# Mutating a minibinder against a TonB family protein

The surface at issue lay on a TonB family protein from Oxalobacteraceae, of which the sequence here may be a single domain. It comprised the target's C-terminal strand and the neighbouring loops and helices, a mix of nonpolar side chains, polar groups and exposed backbone.

Target sequence: MFRHSSARKAALGFALACAMAGCAPLSGAQHDAGGVTQKALLDFNSCAKPMYPESDLRERHQGTVALDFKVGQDGKVTASKVQHSSGFAGLDEAARVALEKCSFKPALKDGQPVEAWTVVQYVWTLG

Starting minibinder, 63 residues: MKIYTFEEIKEILLKKGKDYPLPGVILKRPDGKERIVSAFLDEDGKFIELWDINNQKFESYKL

Computed backbone of the complex, before any changes:
């Protein structure tokens, strides 16, 4: 009856060490419990500004374009499209090409960067 | 955070030049609505650019 004391102590110590290593590095598992979702946010200092296309400027075209950008986990745009046209293809394309070069803070799901679509509007106005 | 009208933003940017943006100011419109914007002159000094982070909207205004 005196054989069962040593095996208990060794097994418990080894299991505790594994649990501590597994739990401590994976305390981020608390983030899997349904944390806040954040959308991708444009870094305005990173953008190339759209140039008013010469023909649209000359003809005084104005309008608002809504653009969809697919933002990767690294904050770079991987796809873009016109969600809602300004009414002028030149204005739409000028905004899309320039703004797809922006960096973004990536979208977060439970604190982790994820690829996601976001919407940016650009208002073309002559004053 | 400072509150400006658009005309005040324009005056400040024209006096300070393209190298001095206004980061994070309140733009008060004539209808009393307020927006948080960053504002700057473009490279040619011919446009004022407004960035509205809350609506993710750029607005380009020709001078």
């Amino acid at each position: 009856m005196f054989r069962h004391s040593s095996a208990r102590k060794a097994a418990l110590g080894f299991a505790l060490a594994c649990a501590m290593a597994g739990c401590a590095p994976l305390s981020g598992a608390q983030h899997d419990a349904g944390g806040v979702t954040q959308k991708a946010l444009l870094d305005f200092n990173s953008c190339a500004k759209p140039m008013y296309p010469e023909s649209d400027l000359r003809e005084r075209h104005q309008g608002t374009v809504a653009l969809d950008f697919k933002v990767g986990q690294d904050g770079k745009v991987t796809a873009s499209k016109v969600q809602h046209s300004s009414g002028f293809a030149g204005l739409d394309e000028a905004a899309r090409v320039a703004l797809e070069k922006c960096s973004f803070k990536p979208a977060l799901k439970d604190g982790q960067p994820v690829e996601a679509w976001t919407v940016v509007q650009y208002v073309w106005t002559l004053g | 955070m400072k509150i400006y009208t658009f005309e005040e933003i324009k005056e400040i940017l024209l006096k300070k030049g393209k190298d001095y943006p206004l980061p994070g100011v309140i733009l008060k419109r004539p209808d009393g609505k307020e927006r948080i914007v960053s504002a700057f002159l473009d490279e040619d000094g011919k446009f004022i650019e407004l960035w509205d982070i809350n609506n993710q909207k750029f607005e380009s205004y020709k001078l």

All structures and effects on binding were computed, and none was measured at the bench. Each mutant was made from, and compared with, the current lead, meaning the best design up to that point. The first lead was the starting design, which could not be placed on the target with confidence.

1. F47M+E49D+Q56I, in the binder's third and fourth strands, was predicted to weaken binding. Neither this mutant nor its parent had a reliable position on the target, so no contacts could explain the loss. The starting design stayed.

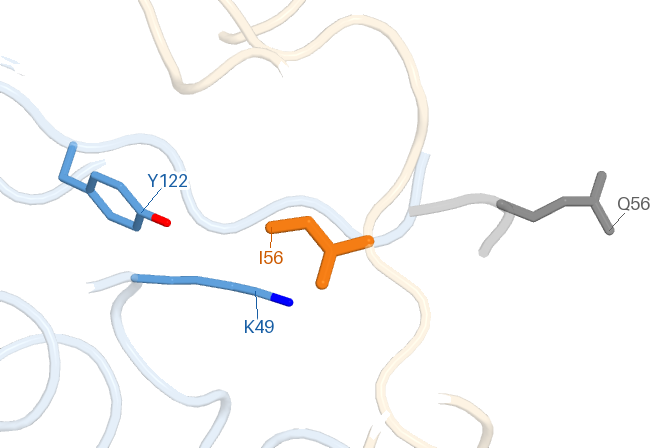
Q56I near target Lys49 and Tyr122, with the old binder laid onto the new pose (old side chain gray, new one orange, target residues blue). These views use one predicted model apiece and draw its polar contacts as dashes; the text follows the consensus of the predictions, so the two can differ.

2. K57E+F58K+E59A, three consecutive mutations in the fourth strand, was also predicted to weaken binding. They rearranged charges and removed an aromatic ring, but the placement remained too uncertain to interpret, and they were dropped.

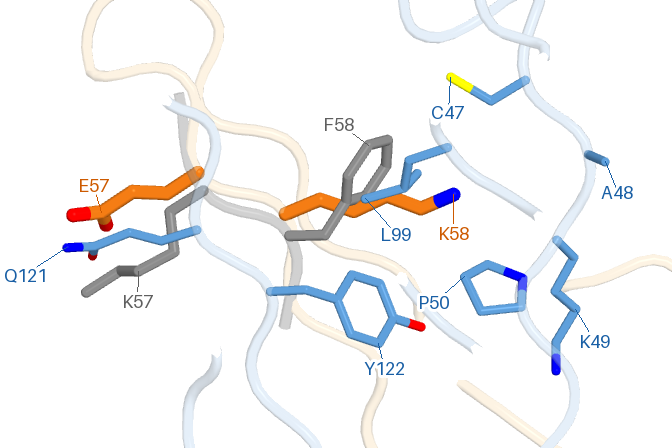
F58K and K57E with target Cys47, Lys49, Pro50, Leu99, Gln121 and Tyr122.

3. W51F+F58W+E59D was predicted to strengthen binding greatly, and became the current lead. A well-defined complex now appeared. Binder Phe51, on the third strand, lay against target Leu42 and Phe44, while binder Asp59 touched target Val123. Binder Trp58 nestled among target Phe44, Cys47, Lys49, Pro50, Leu99 and Tyr122, and its backbone hydrogen-bonded to those of Gln121 and Val123, pairing the fourth strand with the target's strand. A large indole in this mostly nonpolar pocket plausibly anchored the pairing, though the three mutations were never separated.

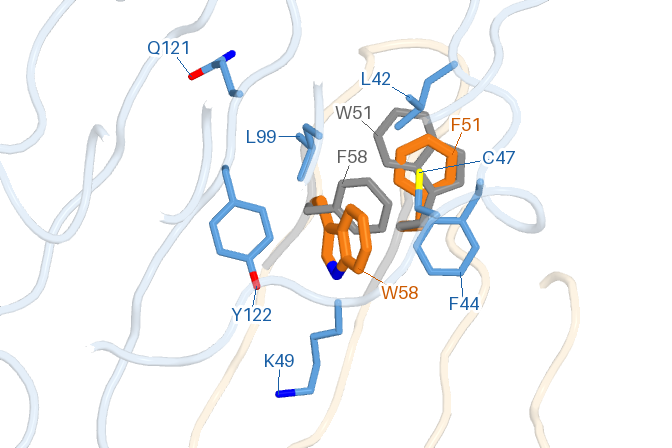
F58W and W51F with target Leu42, Phe44, Cys47, Lys49, Leu99, Gln121 and Tyr122.

4. With E49A+F51H+I53L, binding was predicted to weaken sharply. In the lead, binder Glu49 had rested against target Lys49, Phe51 had covered target Leu42 and Phe44, and loop residue Ile53 had grazed target Leu41 and Leu42. The mutant had no dependable placement. Losing an acid beside a lysine, or bringing a polar ring to a nonpolar patch, could each have contributed.

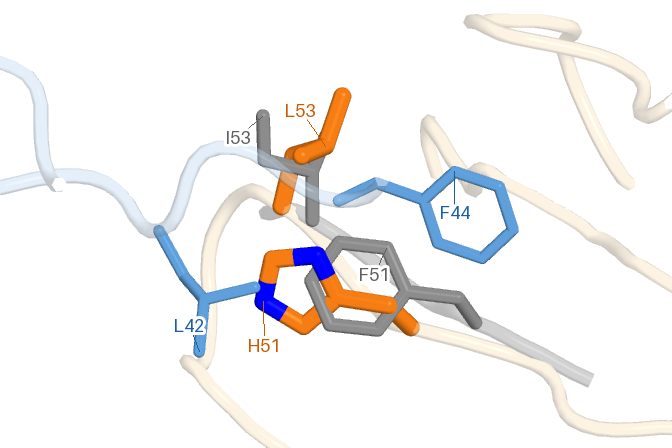
F51H and I53L beside target Leu42 and Phe44.

5. F40H+F47L+K57E was predicted to weaken binding substantially. Binder His40, on the second strand, still met target Phe44, and Glu57 kept the lysine's contacts with target Gln121 and Val123. But where binder Phe47 had leaned on target Lys49 and Tyr52, leucine only brushed Lys49. Binder Tyr61 and Lys62 also let go of target Gly127, although Ser38 gained a contact with target Phe44. Poorer nonpolar coverage was one plausible cause.

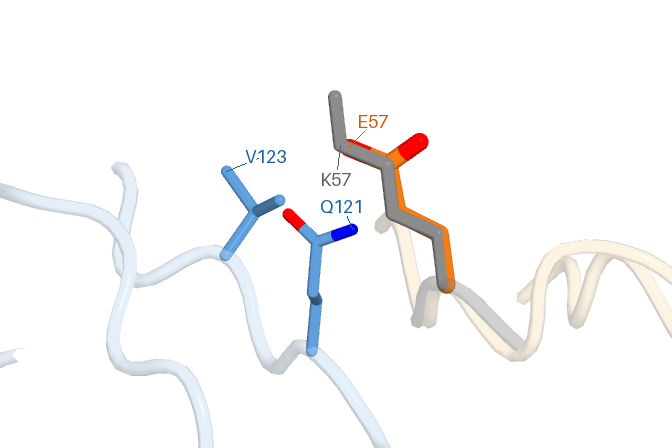
K57E beside target Gln121 and Val123.

6. K2E, in a loop at the binder's N-terminus, was predicted to weaken binding. Neither side chain touched the target steadily, and the mutant even gained a salt bridge from binder Glu49 to target Lys49. The contacts did not explain the result, and the lead was unchanged.

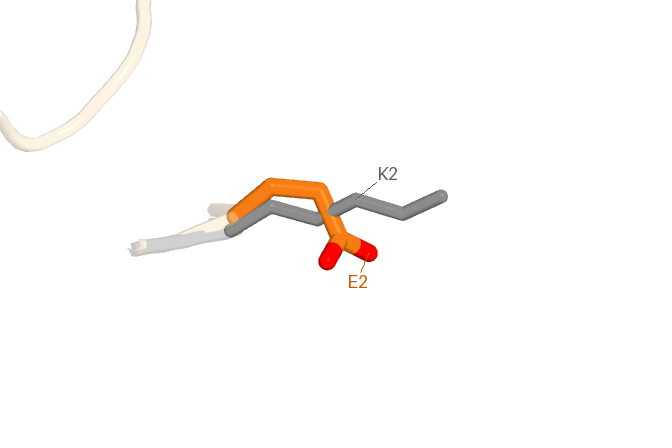
K2E, with the old binder laid onto the new pose and no target residue near enough to draw.

7. F47W+Q56V+K62W was predicted to weaken binding severely, and the complex became uncertain. Binder Gln56 had hydrogen-bonded to target Thr118 and to the backbone of Ala40, Leu42 and Val119, which a valine side chain cannot do. Binder Lys62 had lain against target Leu57 and Leu126 while pairing with the backbone of Thr125 and Gly127. Tryptophan there, or in place of Phe47 beside target Lys49 and Tyr52, may also have been too bulky.

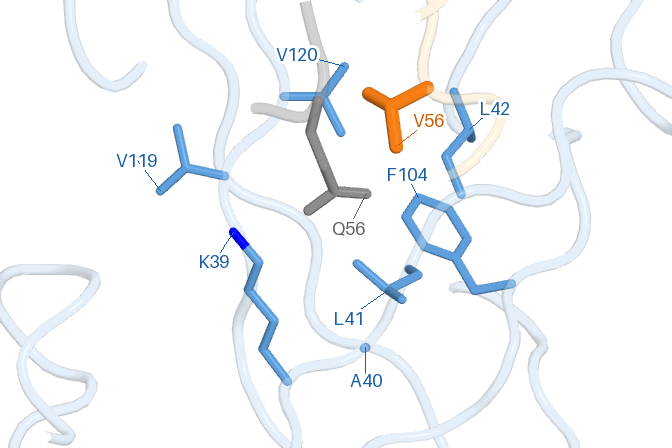
Q56V, laid onto the earlier design's pose, near target Ala40, Leu41, Leu42, Val119 and Val120.

8. For N54Q+Q56Y+Y61Q, the prediction was much weaker binding, with no trustworthy docking position. Binder Asn54, in a loop, had only skimmed target Lys39, whereas Tyr61 had rested on target Thr125 and Gly127. Tyrosine at binder position 56 probably could not reproduce the amide's hydrogen bonds in the space beside target Leu41 and Val120, but its share of the loss was not isolated.

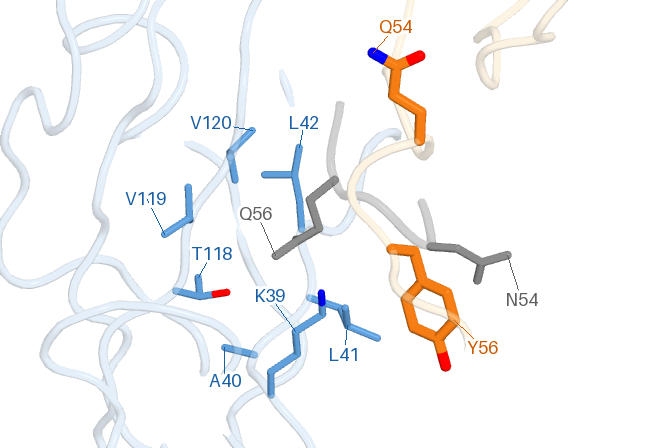
Q56Y and N54Q, laid onto the earlier design's pose, near target Lys39 to Leu42 and Thr118 to Val120.

9. E49R alone was predicted to weaken binding drastically. The binder's third-strand glutamate had lain against target Lys49, and with arginine the binder could no longer be placed reliably. Repulsion between positive charges was the natural inference, perhaps compounded by the longer side chain.

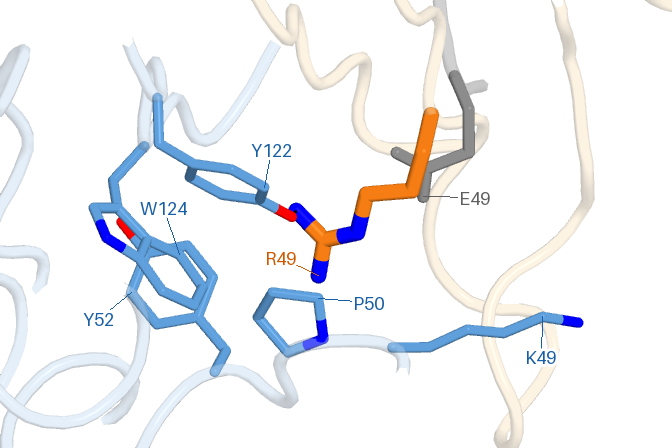
E49R with target Lys49, Pro50, Tyr52, Tyr122 and Trp124.

10. Q56N was predicted to strengthen binding and was carried forward. Asparagine kept all of glutamine's target partners: hydrogen bonds to Ala40, Leu42, Thr118 and Val119, packing against Leu41 and Val120, and backbone pairing with Gln121. Elsewhere, binder Glu49 gained a salt bridge to target Lys49, and binder Lys57 lost touch with target Val123. That bridge had also appeared with K2E, so it was an insufficient explanation. The shorter amide may have made the same bonds with less flexibility to give up.

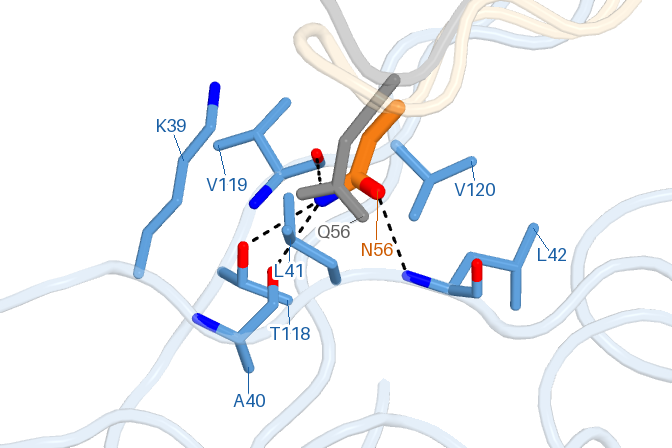
Q56N among target Lys39 to Leu42 and Thr118 to Val120.

11. L50I left predicted binding essentially unchanged and was not adopted. Neither isomer at this third-strand position made lasting contact with the target. Binder Trp58 picked up target Leu42, while binder Asn54 lost a backbone hydrogen bond to target Lys39.

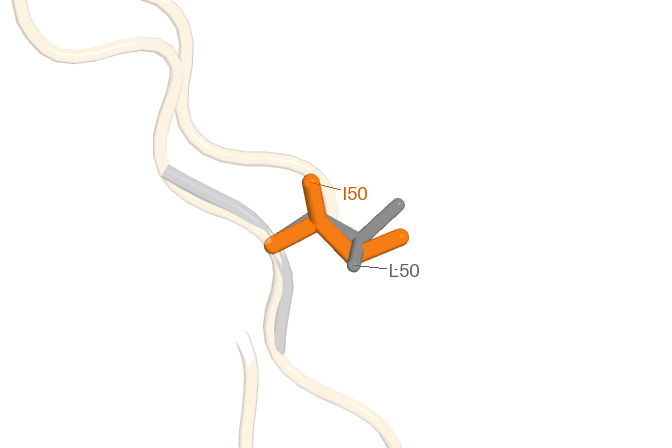
L50I, with no target residue close enough to draw.

12. K2E+G24K+L50I was predicted to strengthen binding, and all three mutations entered the current lead. Neither the two loop positions nor position 50 touched the target steadily, before or after, so the contacts offered no explanation. K2E alone had been unfavorable in an earlier lead and L50I neutral, but G24K was never tried singly, and the gain may have needed the combination.

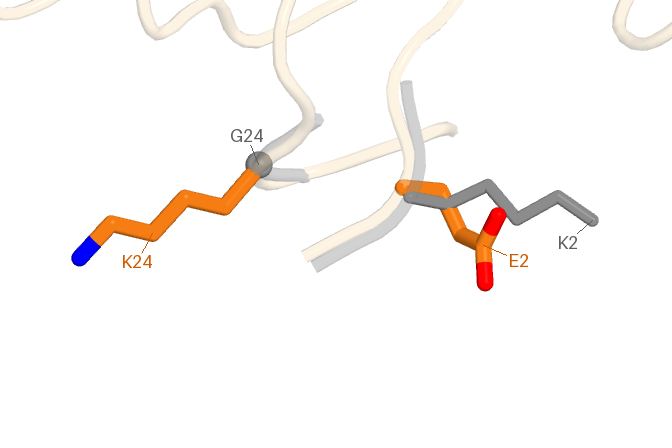
K2E and G24K, with no target residue within drawing range.

13. E49R+N56Y+W58L was predicted to weaken binding greatly, leaving no well-defined complex. It replaced the binder acid that bridged to target Lys49, the amide that bonded to the target backbone, and the indole that filled the pocket by target Phe44 and Tyr122. E49R had already been very damaging alone, so the cost of the other two could not be read off.

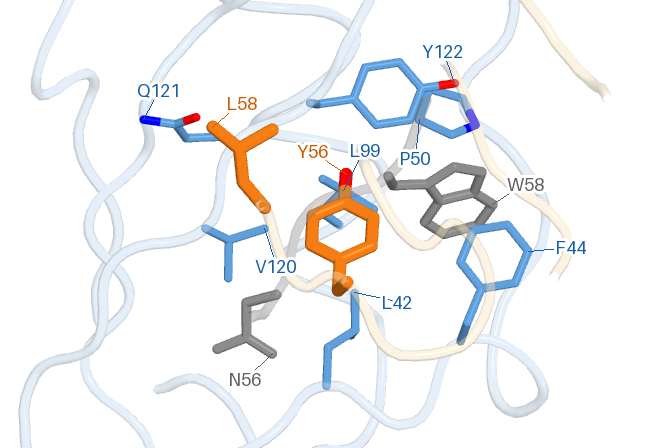
N56Y and W58L with target Leu42, Phe44, Pro50, Leu99 and Val120 to Tyr122.

14. With F47T+F51K+I53V, binding was predicted to weaken. Binder Thr47 scarcely reached target Lys49 and missed Tyr52, while binder Lys51 kept target Phe44 but lost Leu42. Binder Val53 now met target Phe44, where isoleucine had only grazed Leu41. Binder Phe40 and Glu49 no longer packed against target Phe44 and Lys49, respectively. Thinner packing after the removal of two rings seemed the likely cost.

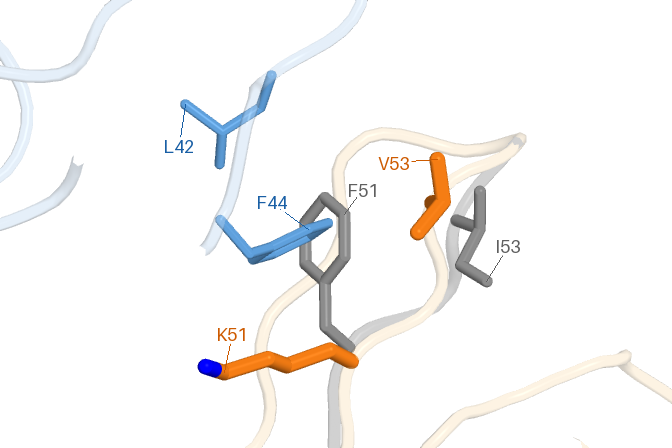
F51K and I53V beside target Leu42 and Phe44.

15. F51T by itself was predicted to weaken binding sharply, and the binder's position became uncertain. Threonine was probably too short and polar to cover target Leu42 and Phe44 as phenylalanine had. The milder loss in the mutant carrying Lys51 was compatible with this, since lysine's long aliphatic stem could still reach Phe44, although other mutations accompanied it.

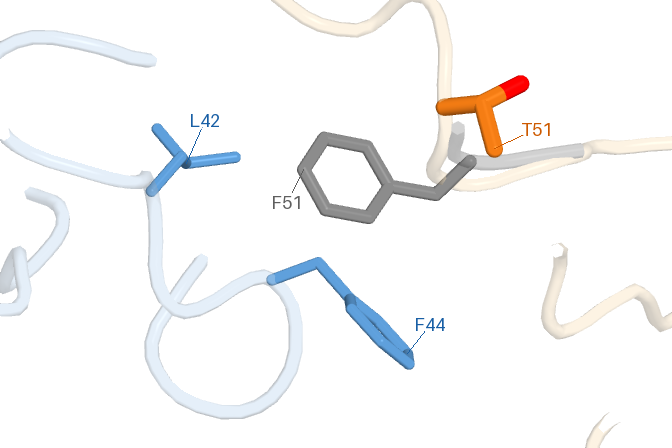
F51T, laid onto the earlier design's pose, beside target Leu42 and Phe44.

16. F40L+N56G+K62Y was predicted to weaken binding heavily, again without a reliable placement. Binder Phe40 had touched target Phe44, and Lys62 had lain along target Leu57 and Leu126. Glycine at binder position 56 removed the hydrogen-bonding side chain and may have loosened the strand, though any of the three could have contributed.

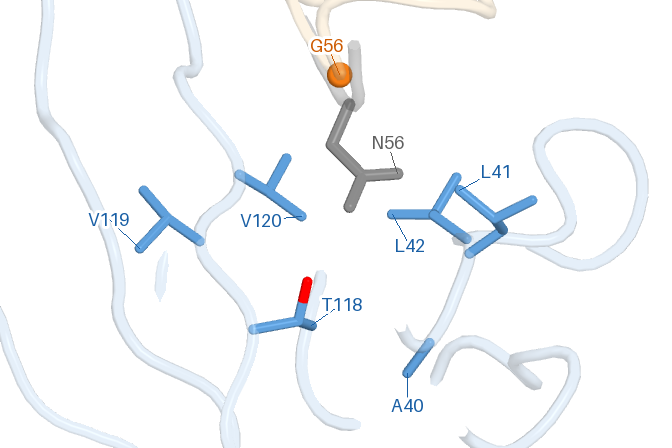
N56G among target Ala40 to Leu42 and Thr118 to Val120.

17. D59E+Y61E+K62S gave much weaker predicted binding. Binder Glu59 still touched target Val123, but Glu61 kept only target Thr125 and lost Gly127. Binder Ser62 retained target Leu126 and hydrogen bonds to Thr125 and Gly127, yet no longer reached Leu57. A salt bridge from binder Asp42 to target Lys49 also disappeared. Much of the strand pairing survived, suggesting that side-chain packing or charge mattered here too.

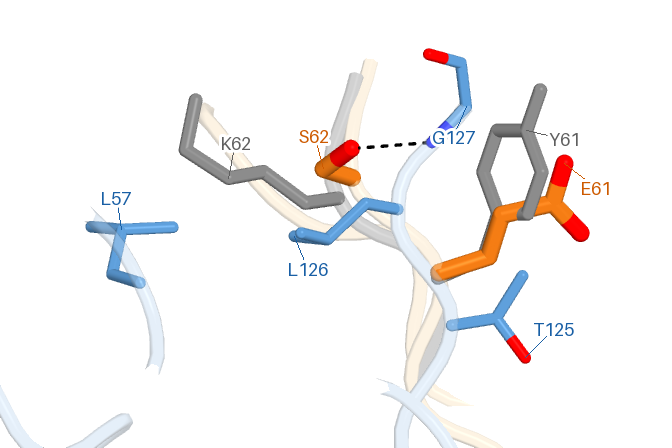
K62S and Y61E with target Leu57, Thr125, Leu126 and Gly127.

The best design overall was mutant 12, which carried K2E+G24K+L50I+W51F+Q56N+F58W+E59D and was predicted to bind far more strongly than the start.

Final sequence: MEIYTFEEIKEILLKKGKDYPLPKVILKRPDGKERIVSAFLDEDGKFIEIFDINNNKWDSYKL

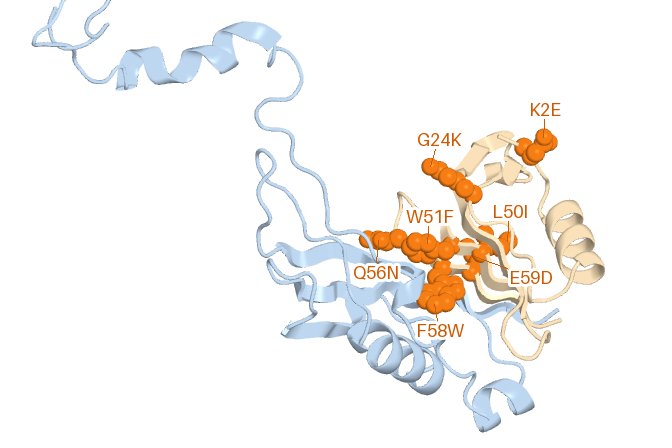
The final complex, with the target pale blue, the binder pale orange and the side chains that differ from the start as orange spheres.

The predictions favored a binder whose residues 56 to 62 formed a strand, pairing with the target backbone from Gln121 to Gly127. Along it they favored an amide at binder position 56, asparagine over glutamine, to bond to the target's loop and strand at once. The best designs also had tryptophan at 58 in the pocket by target Phe44 and Tyr122, and long side chains, tyrosine and lysine, at 61 and 62, though this evidence came from combined mutations.

Beside the strand, single mutations supported phenylalanine at binder position 51, over target Leu42 and Phe44, and glutamate at 49, facing target Lys49. Binder Phe40, Phe47 and Asp42 completed that face. The predictions argued against a positive charge at binder position 49, a small polar residue at 51, and combinations that removed the amide at 56 or stripped aromatic rings from the interface.